# Reading a minibinder's interface, mutation by mutation

The binder covers a mostly helical surface, with some neighbouring loops, on a PH domain-containing protein from Strongyloidea. The binder itself is a helical minibinder of 87 residues. All structures and outcomes here come from a prediction model, and real binding may differ.

Target: MHVVPKACDDMMQVGRLQNFDGSLNAQGKLLYQGTLPISDSQGGTSQKAKDRRIFLFEQSVIIADHIPPKKEFGNPIYIFKNQIMVNKMLFEPSVQDDPLKFIIRSSDPAQPTAFIATAQTQEEKNEWVRYISEQLDQQKRMLAALVDPRRFMGGATDDLSGSMAGMGL

Starting binder: HHHSHEDAEAERRARDHIALLKLFERFFRRRGKFRLANAMRRSIRRLRAAKTPREKYRIRLEPARFLMDNMSNRSDIPEVLREFARQ

Predicted structure:
């Protein structure tokens, strides 16, 4: 059984990320992470999937190439590949005819890249969908509150406060 | 006549939004973030000058998206919203 707390293990995994030029602290809290087969989709044609590390932060998703250790007992290295800001993310939680797949897209028309991820189990798939959908829902609620604060603060104050406080918002 | 309730709601939403943007303006000025504070002040002026409900809605949406895109510490948005709710 692991004796390392989850927060320490999370920091160790993020520490293996190389070539990210931005500030990791500016991405907020790390919410979830894992290595999945991911393929890039351009123009509707998917390339062969490769193992890639996904880091879900409050502000963005970072996708990195997974470089396995050269020998047994070594640690993997993660090489930055792409960042998709949560406020510019399009998420497809299900893919027709494949219950284990989900898609993360950029809504930026200048970067029309999509990442098709395949979970190993339905349980893993459900966790990814839950974490990503919660961040997108929270962003929708925050935007709605900024546009019409009396409506959302008056009718949903406990939800908004608890959700924001619990998620670092 | 039958649109008077919708117009009154639009005016209340505009007043609430101005109050919220004033809180963000003060929040940014206290922290030396003058570019963001000045953006809030400009949005307040545009919202006060708006004539139609459609124009007022657009001008409310723009600063909300601006805040979502430009605040590096996302916990600040809920903090200001909680302050607004207390008033």

Each candidate is built from and compared with the reference, the best design so far. Mutated residues belong to the binder.

## D16W and F24L

Problem: Asp16 forms a salt bridge with the target's Arg150, and Phe24 rests on its Leu146. How do tryptophan and leucine fare?

Solution: The candidate comes out far behind in the prediction, with no reliable placement on the target. Losing the charge pair or shrinking the hydrophobic side chain could each be responsible.

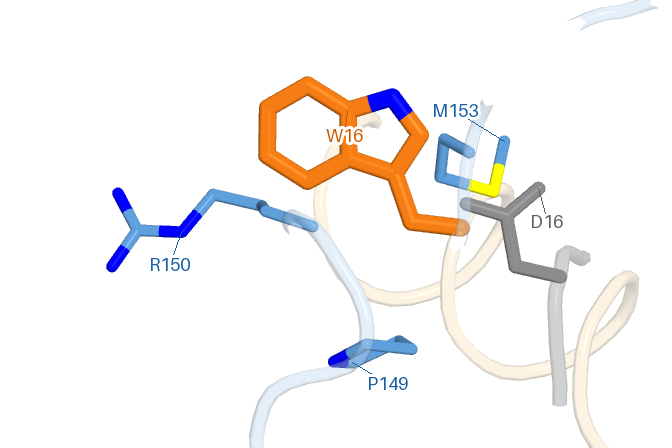
D16W beside Pro149, Arg150 and Met153, with the old side chain gray, the new one orange and target residues blue. Dashes in these pictures mark polar contacts in a single prediction; a bond that most other predictions lack is treated as absent in the text.

## F84G

Problem: Phe84 lies against the target's Pro149 and Arg150. What happens with glycine?

Solution: The prediction puts it far behind and cannot dock it with confidence. Glycine removes the ring and tends to loosen helices, and either effect may matter.

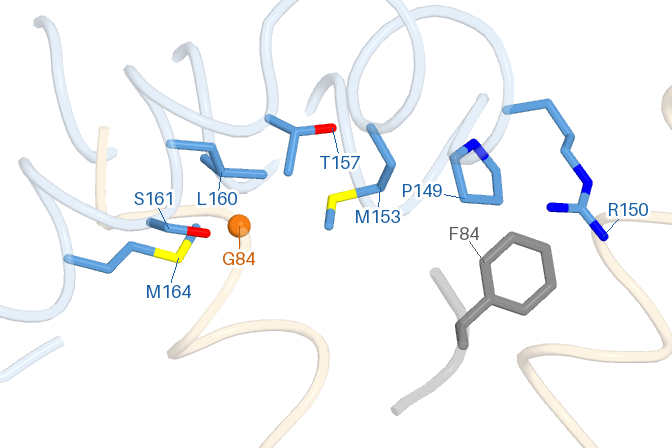
F84G near the target's Pro149, Arg150 and Met153.

## R74K, L81D and R82M

Problem: Arg74 touches the target's Gln59, Leu81 meets Ala145, Leu146 and Met153, and Arg82 grazes Met153, Ser161 and Leu169. What does changing all three do?

Solution: This candidate falls far behind, its position uncertain. A charge on a hydrophobic patch makes Asp81 a suspect, though its effect is not isolated.

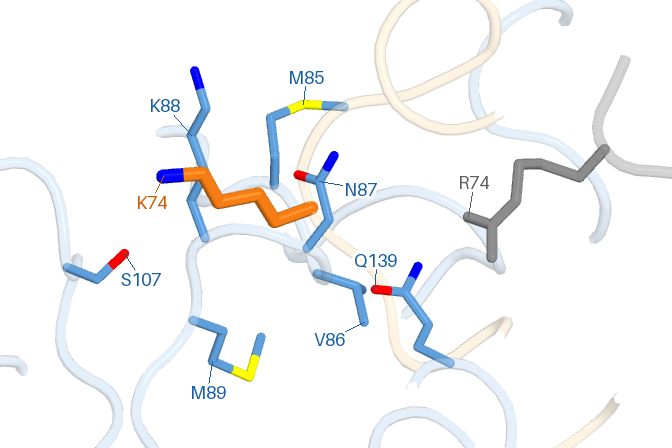
R74K with target residues including Asn87, Lys88 and Gln139.

## H17M and S75K

Problem: His17 hydrogen-bonds to the backbone of the target's Leu146, while Ser75 has no lasting contact. How do methionine and lysine compare?

Solution: The pair comes out ahead in the prediction and becomes the reference. Met17 packs against the target's Val147, and Lys75 makes no consistent contact. The binder's Phe84 also reaches the target's Met153, although Asp16 nears the like-charged target Asp148. Added hydrophobic packing may explain the gain, but neither mutation is tested alone.

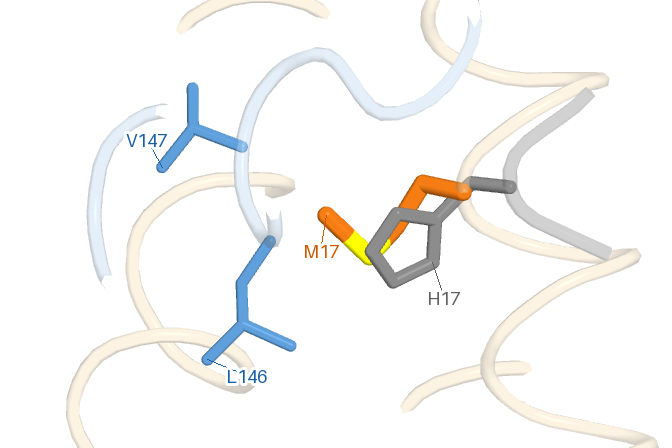
H17M beside the target's Leu146 and Val147.

## R13K and A85Q

Problem: Arg13 pairs with the target's Asp148, and Ala85 touches Met153. What follows from lysine and glutamine?

Solution: The candidate comes out about level, so the reference stays. Lys13 only brushes Asp148, while Gln85 keeps Met153 and hydrogen-bonds to the target's Thr157. The binder's Phe84 loses Met153. Gains and losses may cancel.

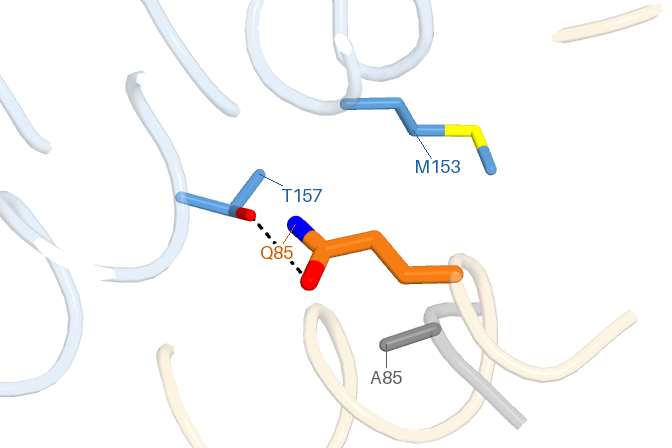
A85Q with the target's Met153 and Thr157.

## L67A

Problem: Leu67 sits against the target's Leu146. How does alanine do there?

Solution: It comes out behind in the prediction. Ala67 makes no stable contact, and the binder's Leu20 loses the target's Pro149. Alanine is probably too short to help enclose Leu146.

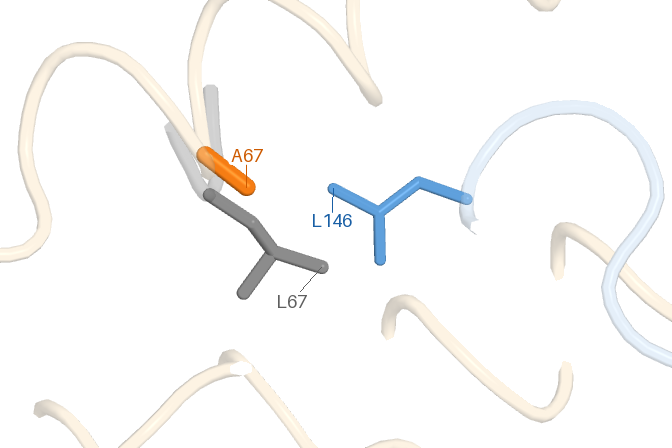
L67A beside the target's Leu146.

## L20F

Problem: Leu20 contacts the target's Leu146 and Pro149. What does an aromatic ring change?

Solution: The prediction leaves this candidate behind. Phe20 keeps both contacts, but the binder's Leu81 loses the target's Ala145, and Phe84 loses Met153. The bulkier ring may nudge helix 4 away.

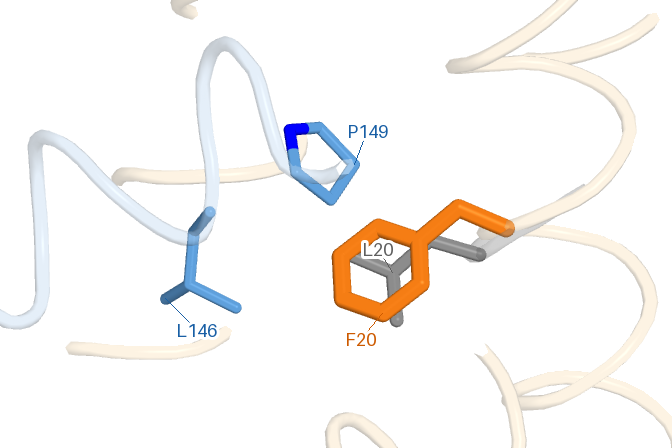
L20F with the target's Leu146 and Pro149.

## F84W

Problem: Phe84 covers the target's Pro149, Arg150 and Met153. How does tryptophan compare?

Solution: The two are roughly tied, and the reference is unchanged. Trp84 touches the same residues, suggesting that either flat ring suits this spot.

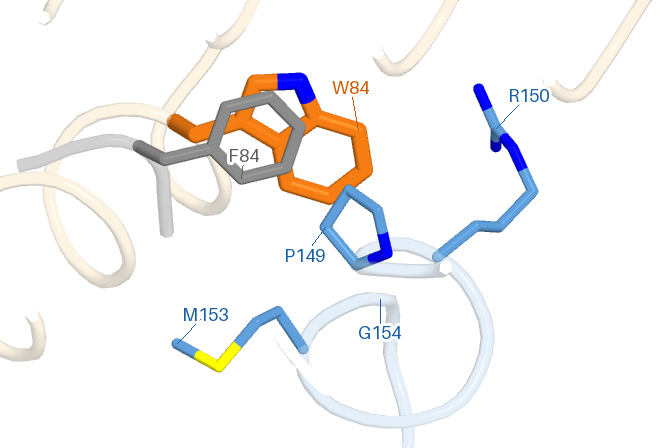
F84W near the target's Pro149, Arg150 and Met153.

## L81R

Problem: Leu81 nestles against the target's Ala145 and Leu146. What happens with arginine?

Solution: Arginine comes out far behind in the prediction. The binder adopts a different pose, with Arg81 holding no regular contact. As with aspartate, a charge seems ill suited to this nonpolar site.

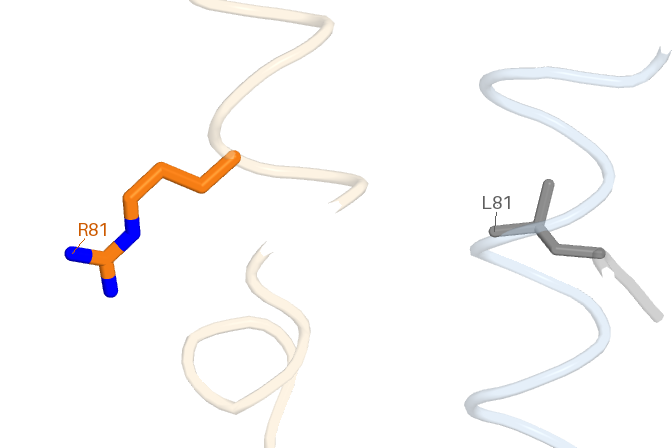
The binder's L81R mutation in close-up.

## F24L, R74K and L81Y

Problem: Phe24 touches the target's Leu146, Arg74 touches Gln59, and Leu81 meets Ala145 and Leu146. How does this combination fare?

Solution: It lands far behind, without a dependable docking position. Two mutations alter the packing around Leu146, a plausible cause, but the three cannot be separated.

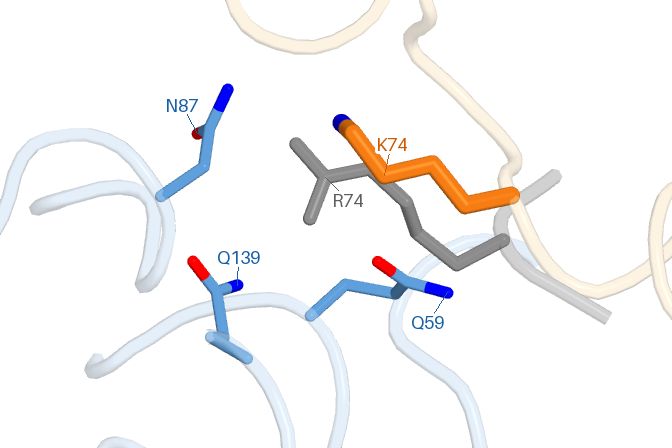
R74K with the target's Gln59, Asn87 and Gln139.

## D69H and R82I

Problem: Asp69 hydrogen-bonds to the target's Asn87, and Arg82 has no persistent contact. What do histidine and isoleucine bring?

Solution: The candidate ends far behind in the prediction, and its placement is unresolved. The contacts do not reveal why.

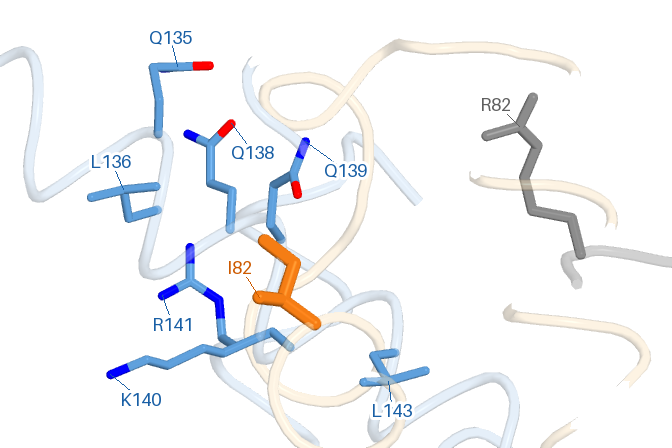
R82I with target residues including Gln138, Gln139 and Leu143.

## R12L and L67D

Problem: Arg12 lies near the target's like-charged Arg150, and Leu67 touches Leu146. What is the effect of leucine and aspartate?

Solution: Together they come out far behind, with no trustworthy pose. Any relief of repulsion is perhaps outweighed by placing a charge against Leu146. That fits the alanine result at 67, though R12L could contribute.

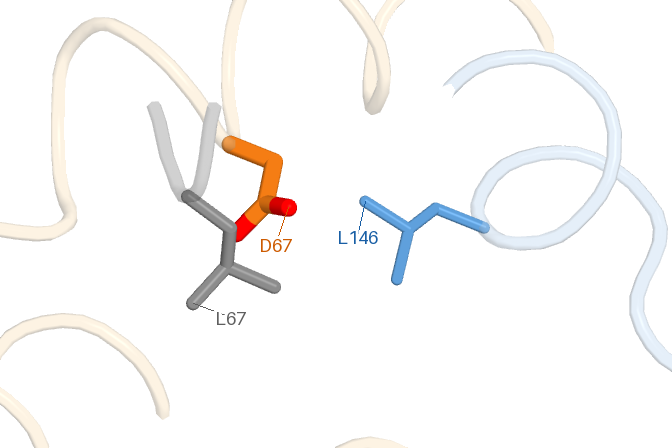
L67D beside the target's Leu146.

## D69F, R74M and F84W

Problem: Asp69 bonds to the target's Asn87, Arg74 touches Gln59, and Phe84 covers Pro149, Arg150 and Met153. How do these replacements fare?

Solution: The prediction puts the candidate ahead, and all three mutations enter the reference. Phe69 leans on the target's Lys88, Met74 touches Asn87 and makes a backbone hydrogen bond with Gln59, and Trp84 keeps its predecessor's contacts. The binder's Met71 gains a backbone hydrogen bond with Asn87. Since F84W alone was level, the gain probably involves 69, 74 or both fitting the target's loops more closely.

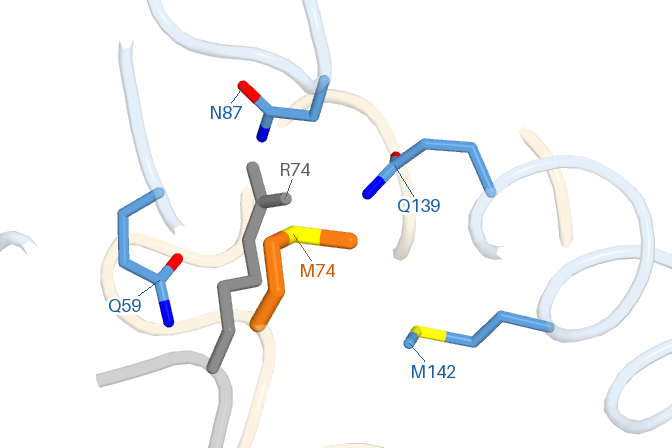
R74M among the target's Gln59, Asn87, Gln139 and Met142.

## L61F, A64K and F69Y

Problem: Leu61 skims the target's Val147, Ala64 sits against Leu146, and Phe69 rests on Lys88. What do three larger side chains do?

Solution: They leave the candidate far behind, with no convincing placement. A long, charged lysine may not fit beside Leu146, but the other mutations could share the blame.

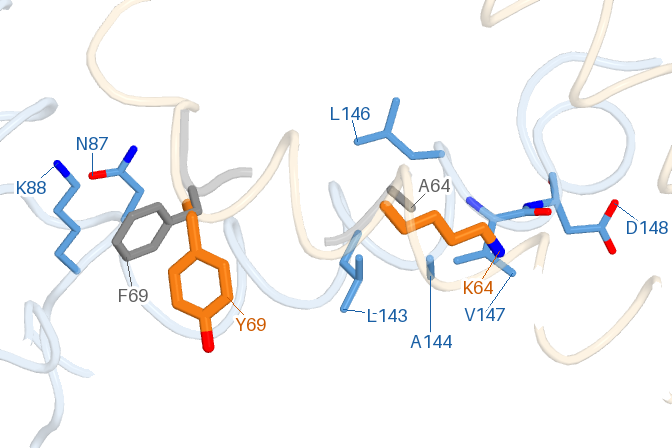
F69Y and A64K with target residues including Lys88, Leu146 and Val147.

## M74D

Problem: Met74 touches the target's Asn87 and makes a backbone hydrogen bond with Gln59. How does aspartate compare?

Solution: Far behind is where it comes out, and the model cannot settle on a pose. Arginine and methionine both offer a long stalk for packing, which the short, acidic aspartate lacks. That may be the cause, although the lysine candidates, which carried other mutations, also trailed.

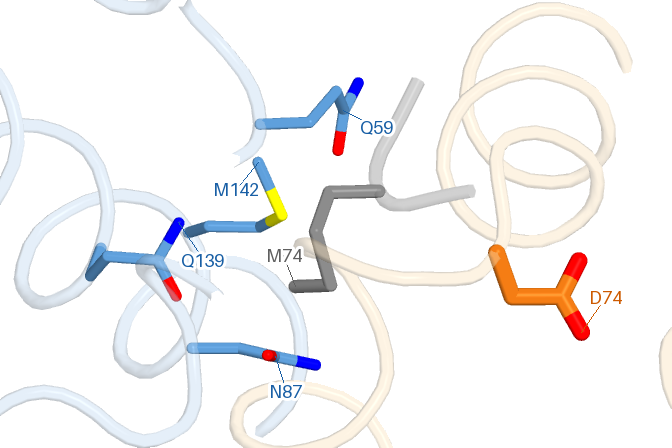
M74D near the target's Gln59, Asn87, Gln139 and Met142.

## P78V

Problem: Pro78, in helix 4, contacts the target's Met142 and Leu169. What happens with valine?

Solution: Valine comes out ahead in the prediction and joins the reference. It keeps Leu169 and trades Met142 for Met164. The binder's Ala64 gains the target's Val147, and Phe69 gains a backbone hydrogen bond with Asn87. Lost are the contacts of Met74 with Asn87 and Leu81 with Ala145, and a salt bridge from Lys75 to the target's Glu58. Valine restores a backbone amide hydrogen, which may help the helix settle against this hydrophobic patch.

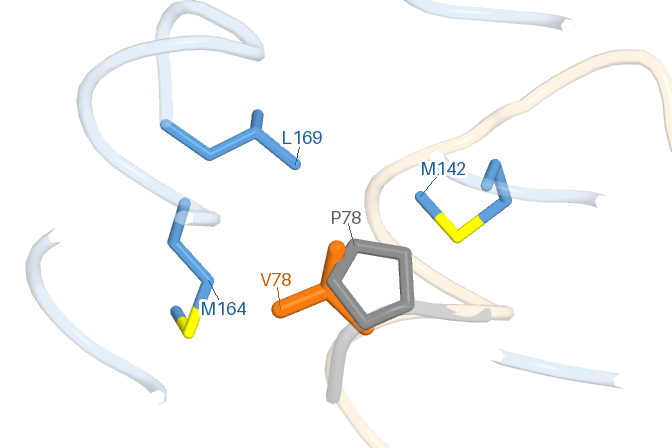
P78V with the target's Met142, Met164 and Leu169.

## What this target wants from a binder

The best design carries H17M, D69F, R74M, S75K, P78V and F84W. It comes out far ahead of the start in the prediction, with a confidently modelled interface.

Final binder: HHHSHEDAEAERRARDMIALLKLFERFFRRRGKFRLANAMRRSIRRLRAAKTPREKYRIRLEPARFLMFNMSNMKDIVEVLREWARQ

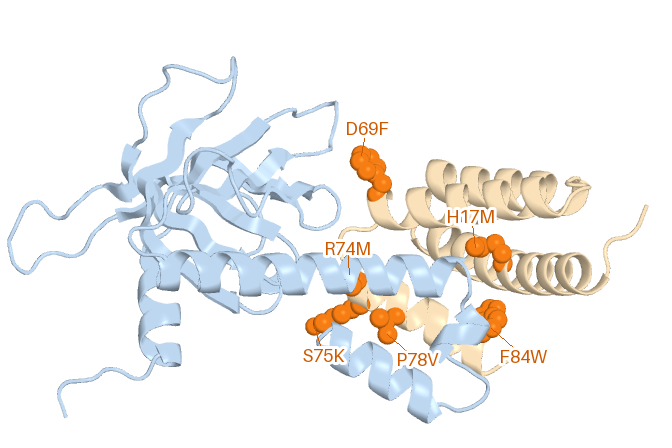
The final complex, with the target pale blue, the binder pale orange and side chains that differ from the start as orange spheres.

The predictions favor a close hydrophobic enclosure of the target's Leu146, formed by the binder's Leu20, Phe24, Ala64, Leu67, Met68, Ile77 and Leu81. Leucine is preferred over the alternatives tried at 20, 67 and 81. Nearby, they favor phenylalanine or tryptophan at 84, over the target's Pro149 and Arg150, and valine at 78, against Met164 and Leu169.

Met17, Phe69 and Met74 add nonpolar packing, though each arrived alongside other mutations. The binder's Arg13 and Asp16 keep salt bridges to the target's Asp148 and Arg150, neither tested alone. The predictions argue against charges facing the Leu146 patch, extra bulk at 20, alanine at 67, aspartate at 74 and glycine at 84.